Nanobody variants against an ANTAR domain-containing protein

Target, an ANTAR domain-containing protein (possibly just one domain of it): MVAVTLTCSDPAPSQLTAEAVTDLIWVHSRHEDRVEHIRTRVDLNCYRIAAAIIADTPDAATMNLRHVCERALQQAPALRGWCLALT

Starting nanobody binder, numbered sequentially along the chain: EVQLVESGGGLVQPGGSLTLSCAASGFTFSKNVMAWYRQAPGKKRELVAGITSVGLTAYMDSVKGRFTISRDNAKNSVYLQMNSLRAEDTAVYYCAAIERFGDRATIYWGQGTLVTVSS

Modelled complex:
Amino acid sequence: MVAVTLTCSDPAPSQLTAEAVTDLIWVHSRHEDRVEHIRTRVDLNCYRIAAAIIADTPDAATMNLRHVCERALQQAPALRGWCLALT
Amino acid sequence: EVQLVESGGGLVQPGGSLTLSCAASGFTFSKNVMAWYRQAPGKKRELVAGITSVGLTAYMDSVKGRFTISRDNAKNSVYLQMNSLRAEDTAVYYCAAIERFGDRATIYWGQGTLVTVSS
Repeated sequence: MVAVTLTCSDPAPSQLTAEAVTDLIWVHSRHEDRVEHIRTRVDLNCYRIAAAIIADTPDAATMNLRHVCERALQQAPALRGWCLALT
Repeated sequence: EVQLVESGGGLVQPGGSLTLSCAASGFTFSKNVMAWYRQAPGKKRELVAGITSVGLTAYMDSVKGRFTISRDNAKNSVYLQMNSLRAEDTAVYYCAAIERFGDRATIYWGQGTLVTVSS
């Protein structure tokens, strides 16, 4: 399992449920990303996204998850105002 | 058994409009994510538009403002309204359903419908 965090400025425009965030990440998962599992936790101004990704290394899996999330942030209006946290 | 049947593809002039439809069966439609993908010759299949069970949408950049995804849960159907069509929109369009089971998901595909944008 690798994880990334999405954050927004305080105050947040609005927060989605964990289920809605998970669904948006699945929409943006491509076959070549090798995503097997996604779980999301919602905290104040924070979406913590954990995924099981088949890759050669943990760093490659993390980069794949970051790429999926970058696509979602760019393409889904409901994620406007959110960004990937550093590291 | 999940089945997805696309319709509405065809030949259309640049600047024209086309509506794709996808009828779904074999799963709980109202709880699934639905999407349209496309694949042009020699290219990878790419997400065009997606819609979650609660109506949240996503669009690839090149179709924003031109394409609209919608769903009708009563008819177990998802639609893609395509306006201001361009030659680069030429592709086989696939309906997809994403069914979640716990933390996993399965993606189901239709057989595809060809859209050709040509003078």

Nothing here was measured in the lab: the structures and the effects on binding were all computational predictions.

1. The first candidate changed binder Val33 to His and Ile98 to Tyr, which seemed to diminish predicted affinity sharply. Val33 had rested against target Asp23 and Val27, and Ile98 against target Trp26, all on one helix. The mutant could not be placed reliably. Perhaps the rings were too bulky for that surface, though neither mutation was tested alone. The starting sequence remained the working design.

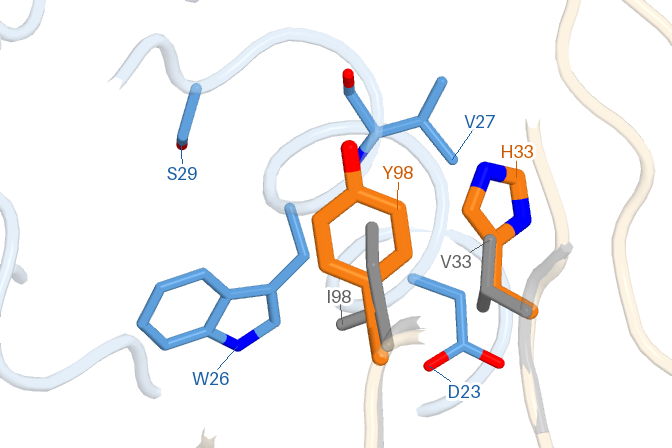
Val33 to His and Ile98 to Tyr overlaid on the earlier pose, with old side chains gray, new ones orange, and target Asp23, Trp26, Val27 and Ser29 blue. In every panel, a dashed line is a polar contact in that particular model; the text counts only contacts that most of the models share.

2. Binder Thr52 to Tyr, together with Thr57 to Val, was expected to weaken the complex severely. In CDR2, Thr52 had sat against target Asp23 and Leu24, while Thr57 only grazed target residues 75 to 77. No dependable binding mode emerged. Crowding of the helix by tyrosine was a plausible cause, but the valine could not be cleared, and both were dropped.

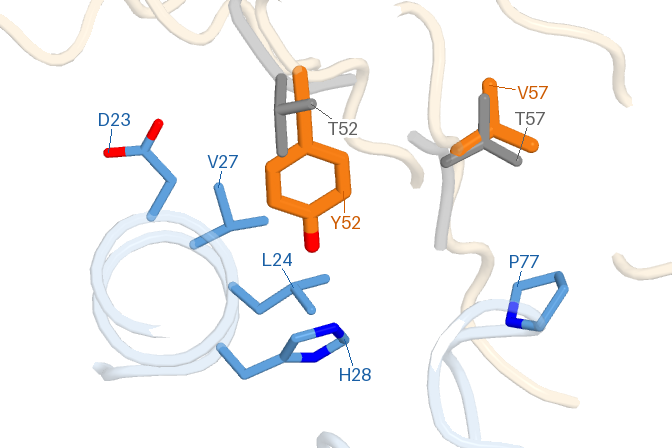
Thr52 to Tyr and Thr57 to Val beside target Asp23, Leu24, Val27, His28 and Pro77.

3. With binder Ala105 to Leu, binding was predicted to be much poorer. This CDR3 alanine had put its methyl group against target Trp26, and with leucine the binder's placement became uncertain. Since this was a lone mutation, it suggested that the space beside the indole ring was too tight for a larger, branched side chain. Alanine stayed.

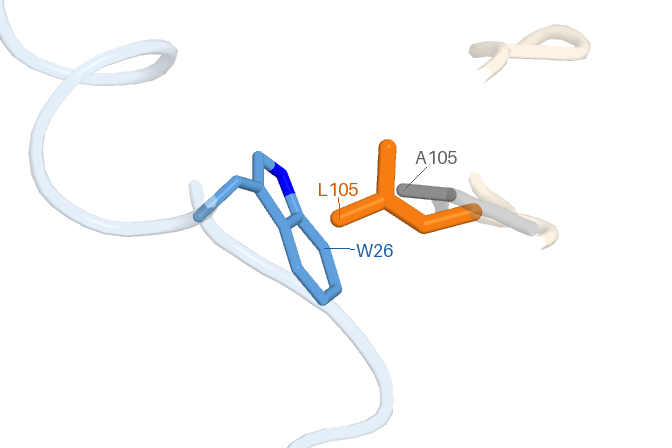
Ala105 to Leu overlaid on the earlier pose, next to target Trp26.

4. Following binder Arg100 to Tyr, the modelled complex showed greatly impaired binding. This CDR3 arginine had formed salt bridges with target Glu19 and Asp23 while lying against target Thr22 and Trp26. The mutant had no convincing pose. Tyrosine offers packing surface but no positive charge, which probably suited this acidic patch badly, and it was rejected.

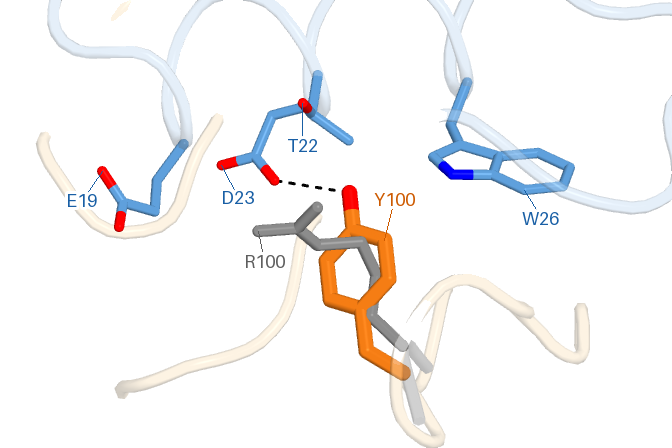
Arg100 to Tyr with target Glu19, Thr22, Asp23 and Trp26.

5. There was reason to expect that binder Leu56 to Ile plus Tyr59 to Phe made binding neither stronger nor weaker. Ile56 still met target Leu16 and Leu24, though no longer Ala78. Phe59 preserved the hydrogen bond to target Gln75, which ran between backbones and needed no hydroxyl. Elsewhere, binder Lys44 gained a salt bridge to target Glu32, and binder Arg100 lost its bridge to target Glu19. The working design did not change.

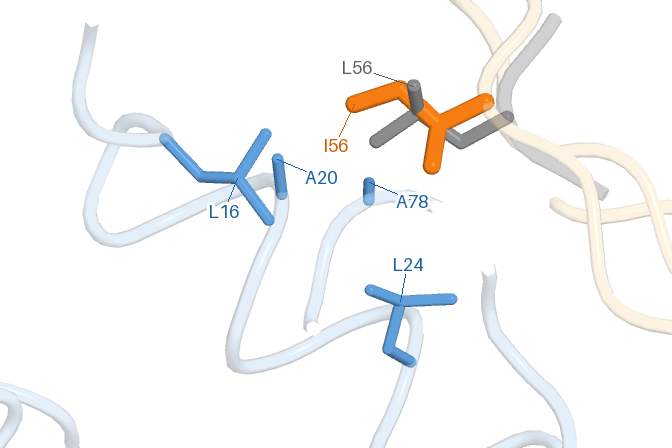
Leu56 to Ile among target Leu16, Ala20, Leu24 and Ala78.

6. Combining binder Thr52 to Ser with Leu56 to Ile appeared to cut computed affinity heavily. Both original residues had touched target Leu24, with Thr52 also reaching target Asp23, and the new pair gave no trustworthy pose. Because Ile56 had been tolerated in candidate 5, suspicion fell mainly on the loss of threonine's methyl group. Neither mutation was kept.

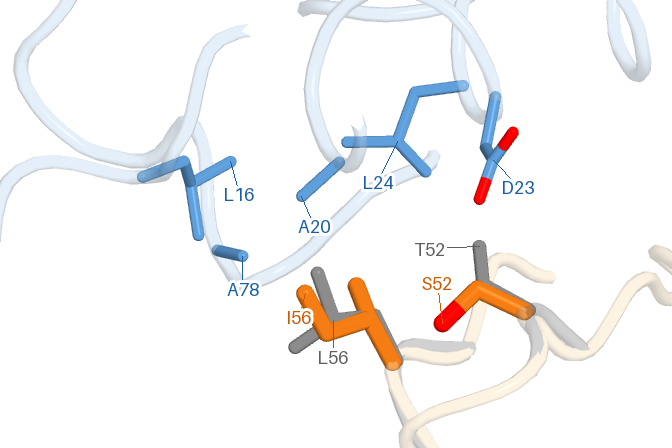
Thr52 to Ser and Leu56 to Ile near target Leu16, Ala20, Asp23, Leu24 and Ala78.

7. Binder Arg100 to Asn and Asp103 to Asn were expected to leave the complex far weaker. They removed the charges behind the salt bridges from Arg100 to target Glu19 and Asp23, and from Asp103 to target Arg39. Asp103 had also made a backbone hydrogen bond with target Ile38, in a strand. The candidate could not be positioned with confidence and was discarded, with each mutation's share unresolved.

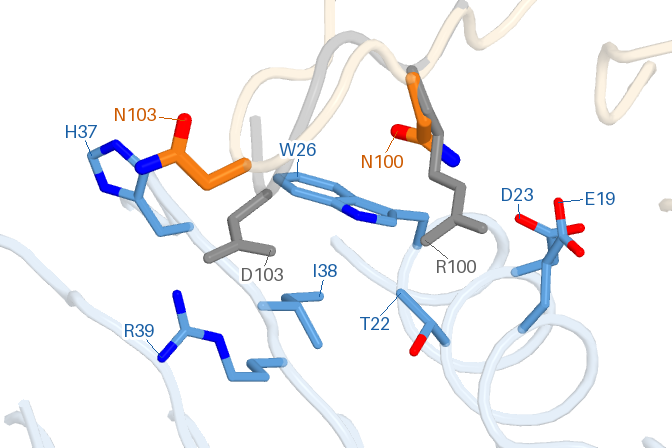
Arg100 to Asn and Asp103 to Asn overlaid on the earlier pose, with target residues including Glu19, Asp23, Ile38 and Arg39.

8. With binder Ala58 to Trp and Asp103 to Leu, the predicted result was much poorer binding. Ala58 had been tucked against target Gln75 and Ala76, where an indole may not have fitted. Leucine, meanwhile, could not replace the charge pairing of Asp103 with target Arg39. There was no reliable structure to decide between these explanations, and the pair was set aside.

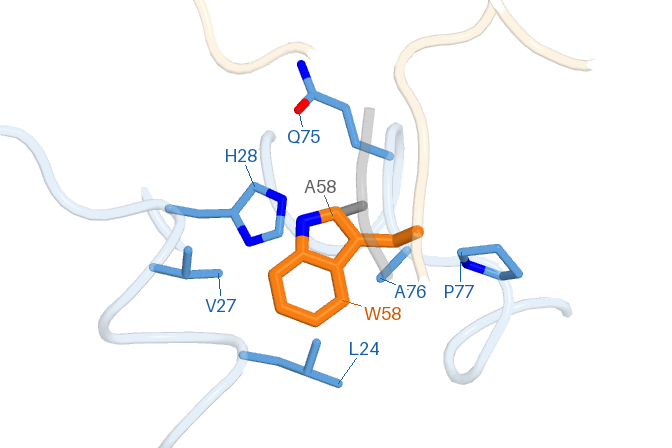
Ala58 to Trp with target Leu24, Val27, His28, Gln75, Ala76 and Pro77.

9. After binder Ser53 to Lys, the complex showed essentially unchanged predicted binding. The CDR2 serine had only brushed target Asp23, whereas lysine reached target Glu19 and formed a salt bridge. However, binder Arg100 lost its own bridge to that glutamate, so one ion pair may simply have replaced another. The working design kept serine.

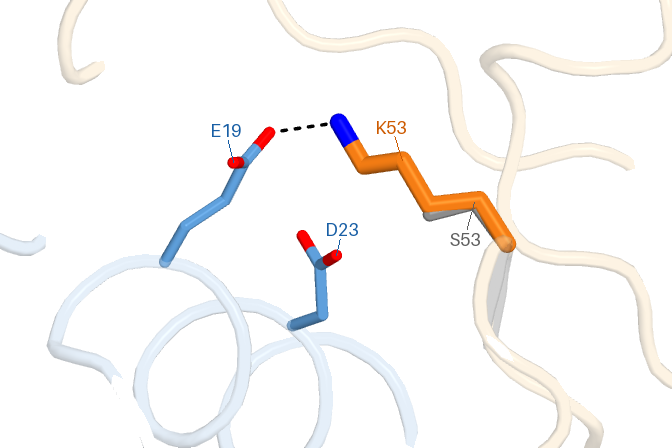
Ser53 to Lys beside target Glu19 and Asp23.

10. There were grounds to expect that binder Ile98 to Leu with Arg100 to Trp made binding much weaker. Both original side chains had leaned on target Trp26, and the candidate found no well-defined pose. Losing the arginine's charge beside the acidic helix would fit candidate 4, although the altered branching at position 98 could also have contributed. Both mutations were dropped.

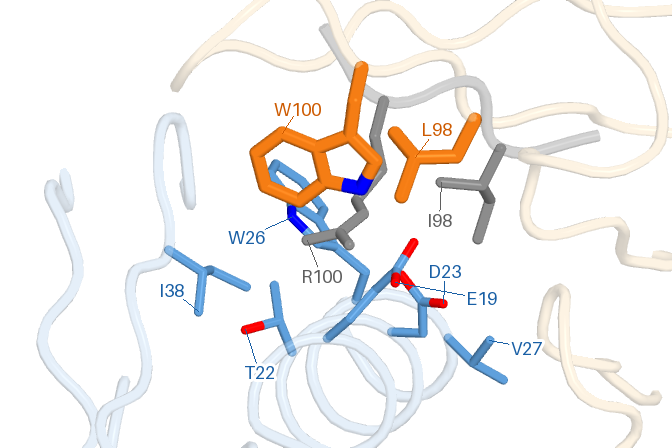
Ile98 to Leu and Arg100 to Trp near target Glu19, Thr22, Asp23, Trp26, Val27 and Ile38.

11. Binder Thr52 to Trp plus Arg100 to Asn seemed to lower modelled affinity drastically. A large ring replaced the compact threonine next to target Asp23 and Leu24, and a short neutral amide replaced the arginine that had bridged to target Glu19 and Asp23. Either might have explained why no credible complex was obtained. The starting sequence was still the working design.

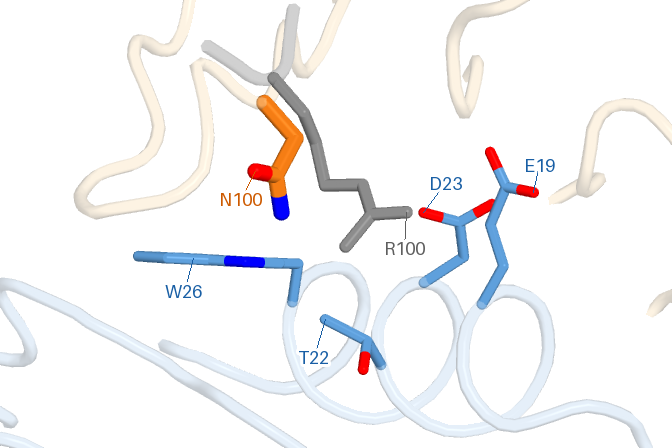
Arg100 to Asn overlaid on the earlier pose, with target Glu19, Thr22, Asp23 and Trp26.

12. Binder Ala58 to Ser was expected to strengthen the complex. Alanine had merely rested against target Gln75 and Ala76. Serine kept the Ala76 contact and added hydrogen bonds to target His28 and the Gln75 backbone. A small hydroxyl apparently satisfied nearby polar groups without crowding them, and the gain came even though binder Arg100 lost its salt bridge to target Glu19. This candidate became the working design.

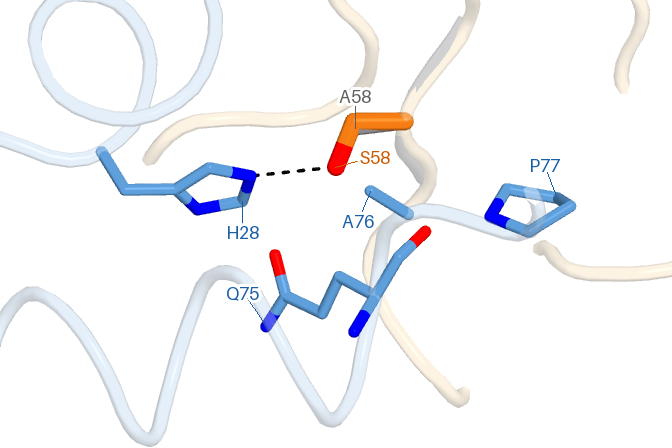
Ala58 to Ser with target His28, Gln75, Ala76 and Pro77.

13. With binder Tyr59 to Leu and Arg104 to Trp, binding was predicted to be comparable. Leu59 held the same backbone hydrogen bond to target Gln75. In the working design, Arg104 had a salt bridge to target Glu36 and a hydrogen bond to target His37; tryptophan lay against both instead, perhaps compensating through packing. Binder Ser58 also traded its hydrogen bond to Gln75 for simple contact. Neither mutation was adopted.

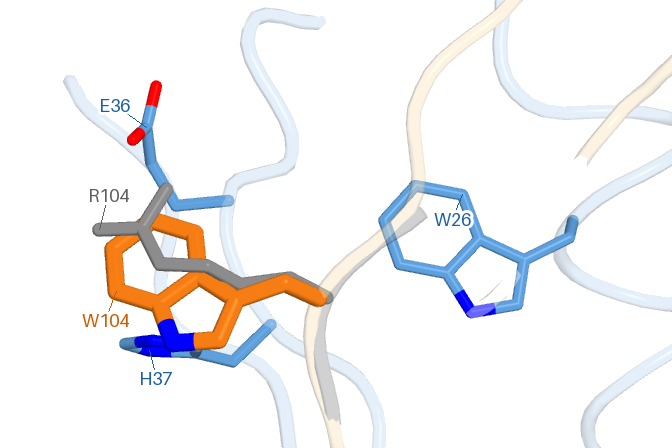
Arg104 to Trp near target Trp26, Glu36 and His37.

14. Following binder Arg100 to Tyr, now alongside Ser58, computed binding was severely impaired. This time the contacts could be read: tyrosine touched target Trp26 and hydrogen-bonded to target Asp23, but the salt bridge and the contact with target Thr22 were gone. Binder Ser53 gained a hydrogen bond to Asp23, while binder Asp61 lost its hold on target Gln74. Neutral hydrogen bonds seemed a poor substitute for the ion pair, and arginine stayed.

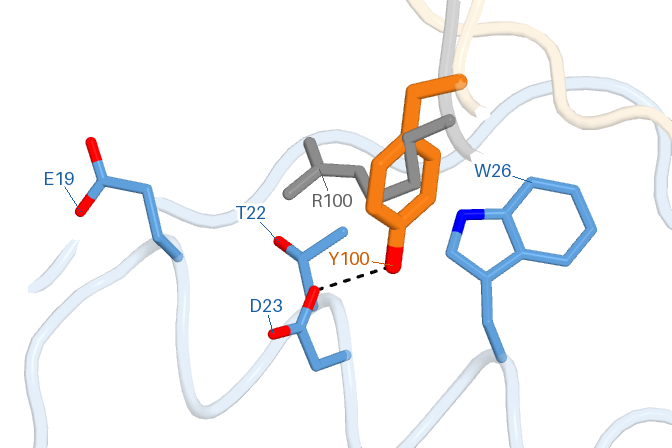
Arg100 to Tyr beside target Glu19, Thr22, Asp23 and Trp26.

15. There was reason to expect that binder Ser58 to Gly and Ile98 to Phe made binding far weaker. Glycine gave up the hydrogen bonds to target His28 and Gln75 and scarcely reached the surface. Phe98 kept contact with target Trp26 and added target Val27. The missing serine was the more visible loss, but a poorly fitting phenyl ring could not be excluded. The pair was rejected.

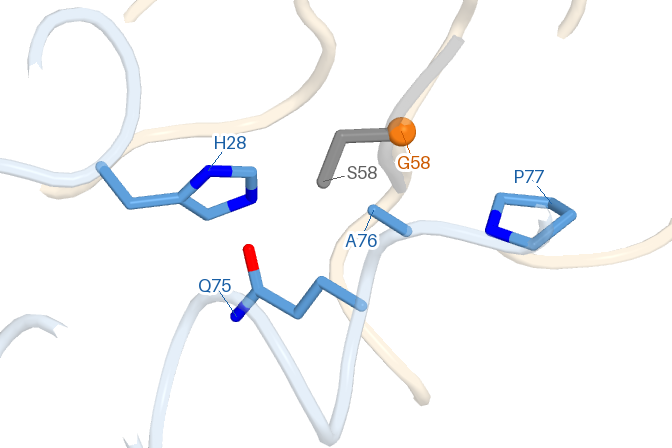
Ser58 to Gly with target His28, Gln75, Ala76 and Pro77.

16. Binder Asp103 to Gly seemed to leave predicted affinity intact. Packing against target His37 and Arg39 disappeared, as did the Arg39 salt bridge, yet the backbone hydrogen bond with target Ile38 survived. Hydrogen bonds from binder Ser58 to target Gln75 and from binder Arg104 to target His37 also went. The aspartate side chain thus looked dispensable, hinting that its partner mutations mattered more in candidates 7 and 8. Glycine was not carried forward.

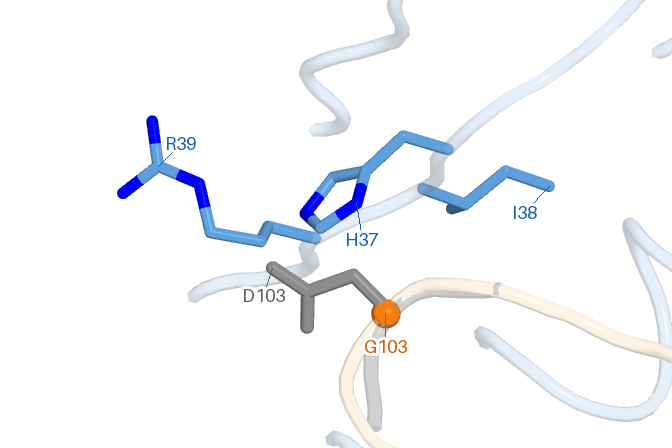
Asp103 to Gly alongside target His37, Ile38 and Arg39.

17. Binder Val33 to Ile and Thr52 to Ile were expected to tighten the complex. Ile52 retained target Asp23 and Leu24 and also reached target Ala20, while Ile33 touched Asp23 but no longer target Val27. Binder Leu56 lost contact with Leu24, and binder Ser58 rested against target Gln75 instead of hydrogen-bonding to it. Isoleucine keeps threonine's beta branching and adds nonpolar surface, which may have suited the helix, though neither mutation was isolated. Both entered the working design.

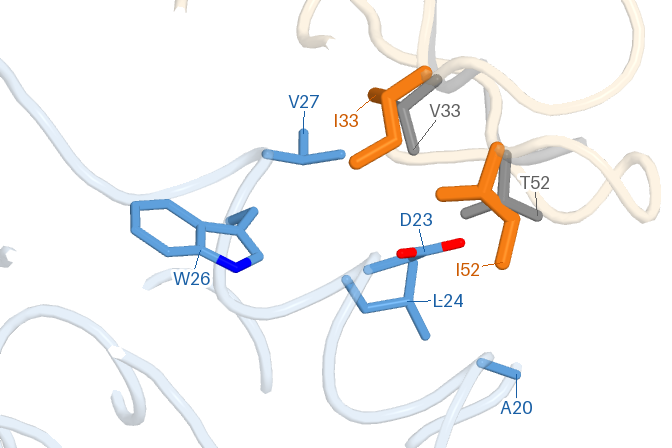
Val33 to Ile and Thr52 to Ile with target Ala20, Asp23, Leu24, Trp26 and Val27.

18. With binder Asn32 to Ser in CDR1 and Ile107 to Thr in CDR3, binding was predicted to be better. Neither position made consistent contact with the target before or after. The only new contact was binder Lys64 settling against target Gln75, so the contacts did not really explain the gain. Both mutations were carried forward.

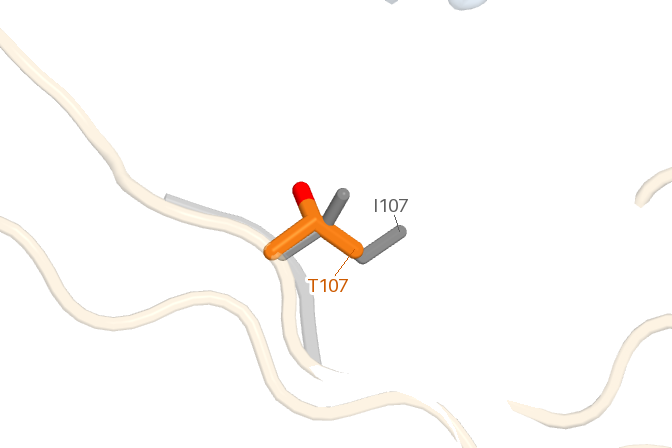
Ile107 to Thr, with no target residue near enough to draw.

19. After binder Phe101 to Tyr, the modelled complex showed about the same binding. Although it neighboured Arg100 in CDR3, neither ring engaged the target persistently, so the added hydroxyl presumably had no partner there. The working design kept phenylalanine.

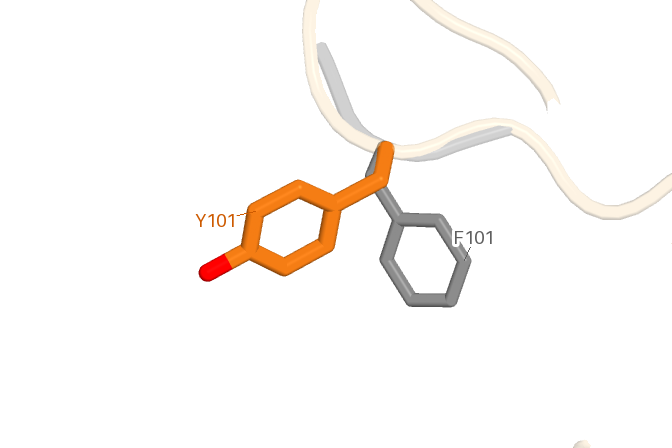
Phe101 to Tyr, with no target residue close enough to show.

The best design overall was candidate 18, which carried Asn32 to Ser, Val33 to Ile, Thr52 to Ile, Ala58 to Ser and Ile107 to Thr. It was predicted to bind far better than the start, and its interface was modelled with confidence.

Final nanobody: EVQLVESGGGLVQPGGSLTLSCAASGFTFSKSIMAWYRQAPGKKRELVAGIISVGLTSYMDSVKGRFTISRDNAKNSVYLQMNSLRAEDTAVYYCAAIERFGDRATTYWGQGTLVTVSS

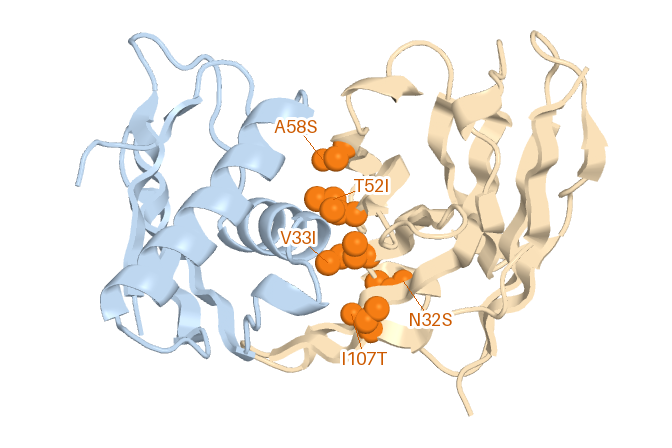
The whole final complex, with the target pale blue, the binder pale orange and the side chains that differ from the start as orange spheres.

Taken together, the predictions favored a binder fitted closely to the target helix running from Glu19 to His28. The clearest preferences were binder Arg100, which paired with target Asp23 while lying against Thr22 and Trp26, and a small Ala105 beside that same tryptophan. Aliphatic side chains at binder positions 33, 47, 52, 56 and 98 covered the helix and nearby loops, with isoleucine at 33 and 52 favored as a pair. At binder position 58 the best choice tried was serine, small and able to hydrogen-bond to target His28.

Around that core, binder positions 59 and 103 bonded through their backbones to target Gln75 and Ile38 and tolerated some other side chains, as did position 104. Binder Asp61 and Lys64 hydrogen-bonded to target Gln74, but like Leu47 they were never varied.

The predictions argued most directly against losing the arginine at binder position 100 or putting leucine at 105. They also disfavored rings at 33, 52, 58 and 98, serine at 52 and glycine at 58, although those warnings all came from paired mutations.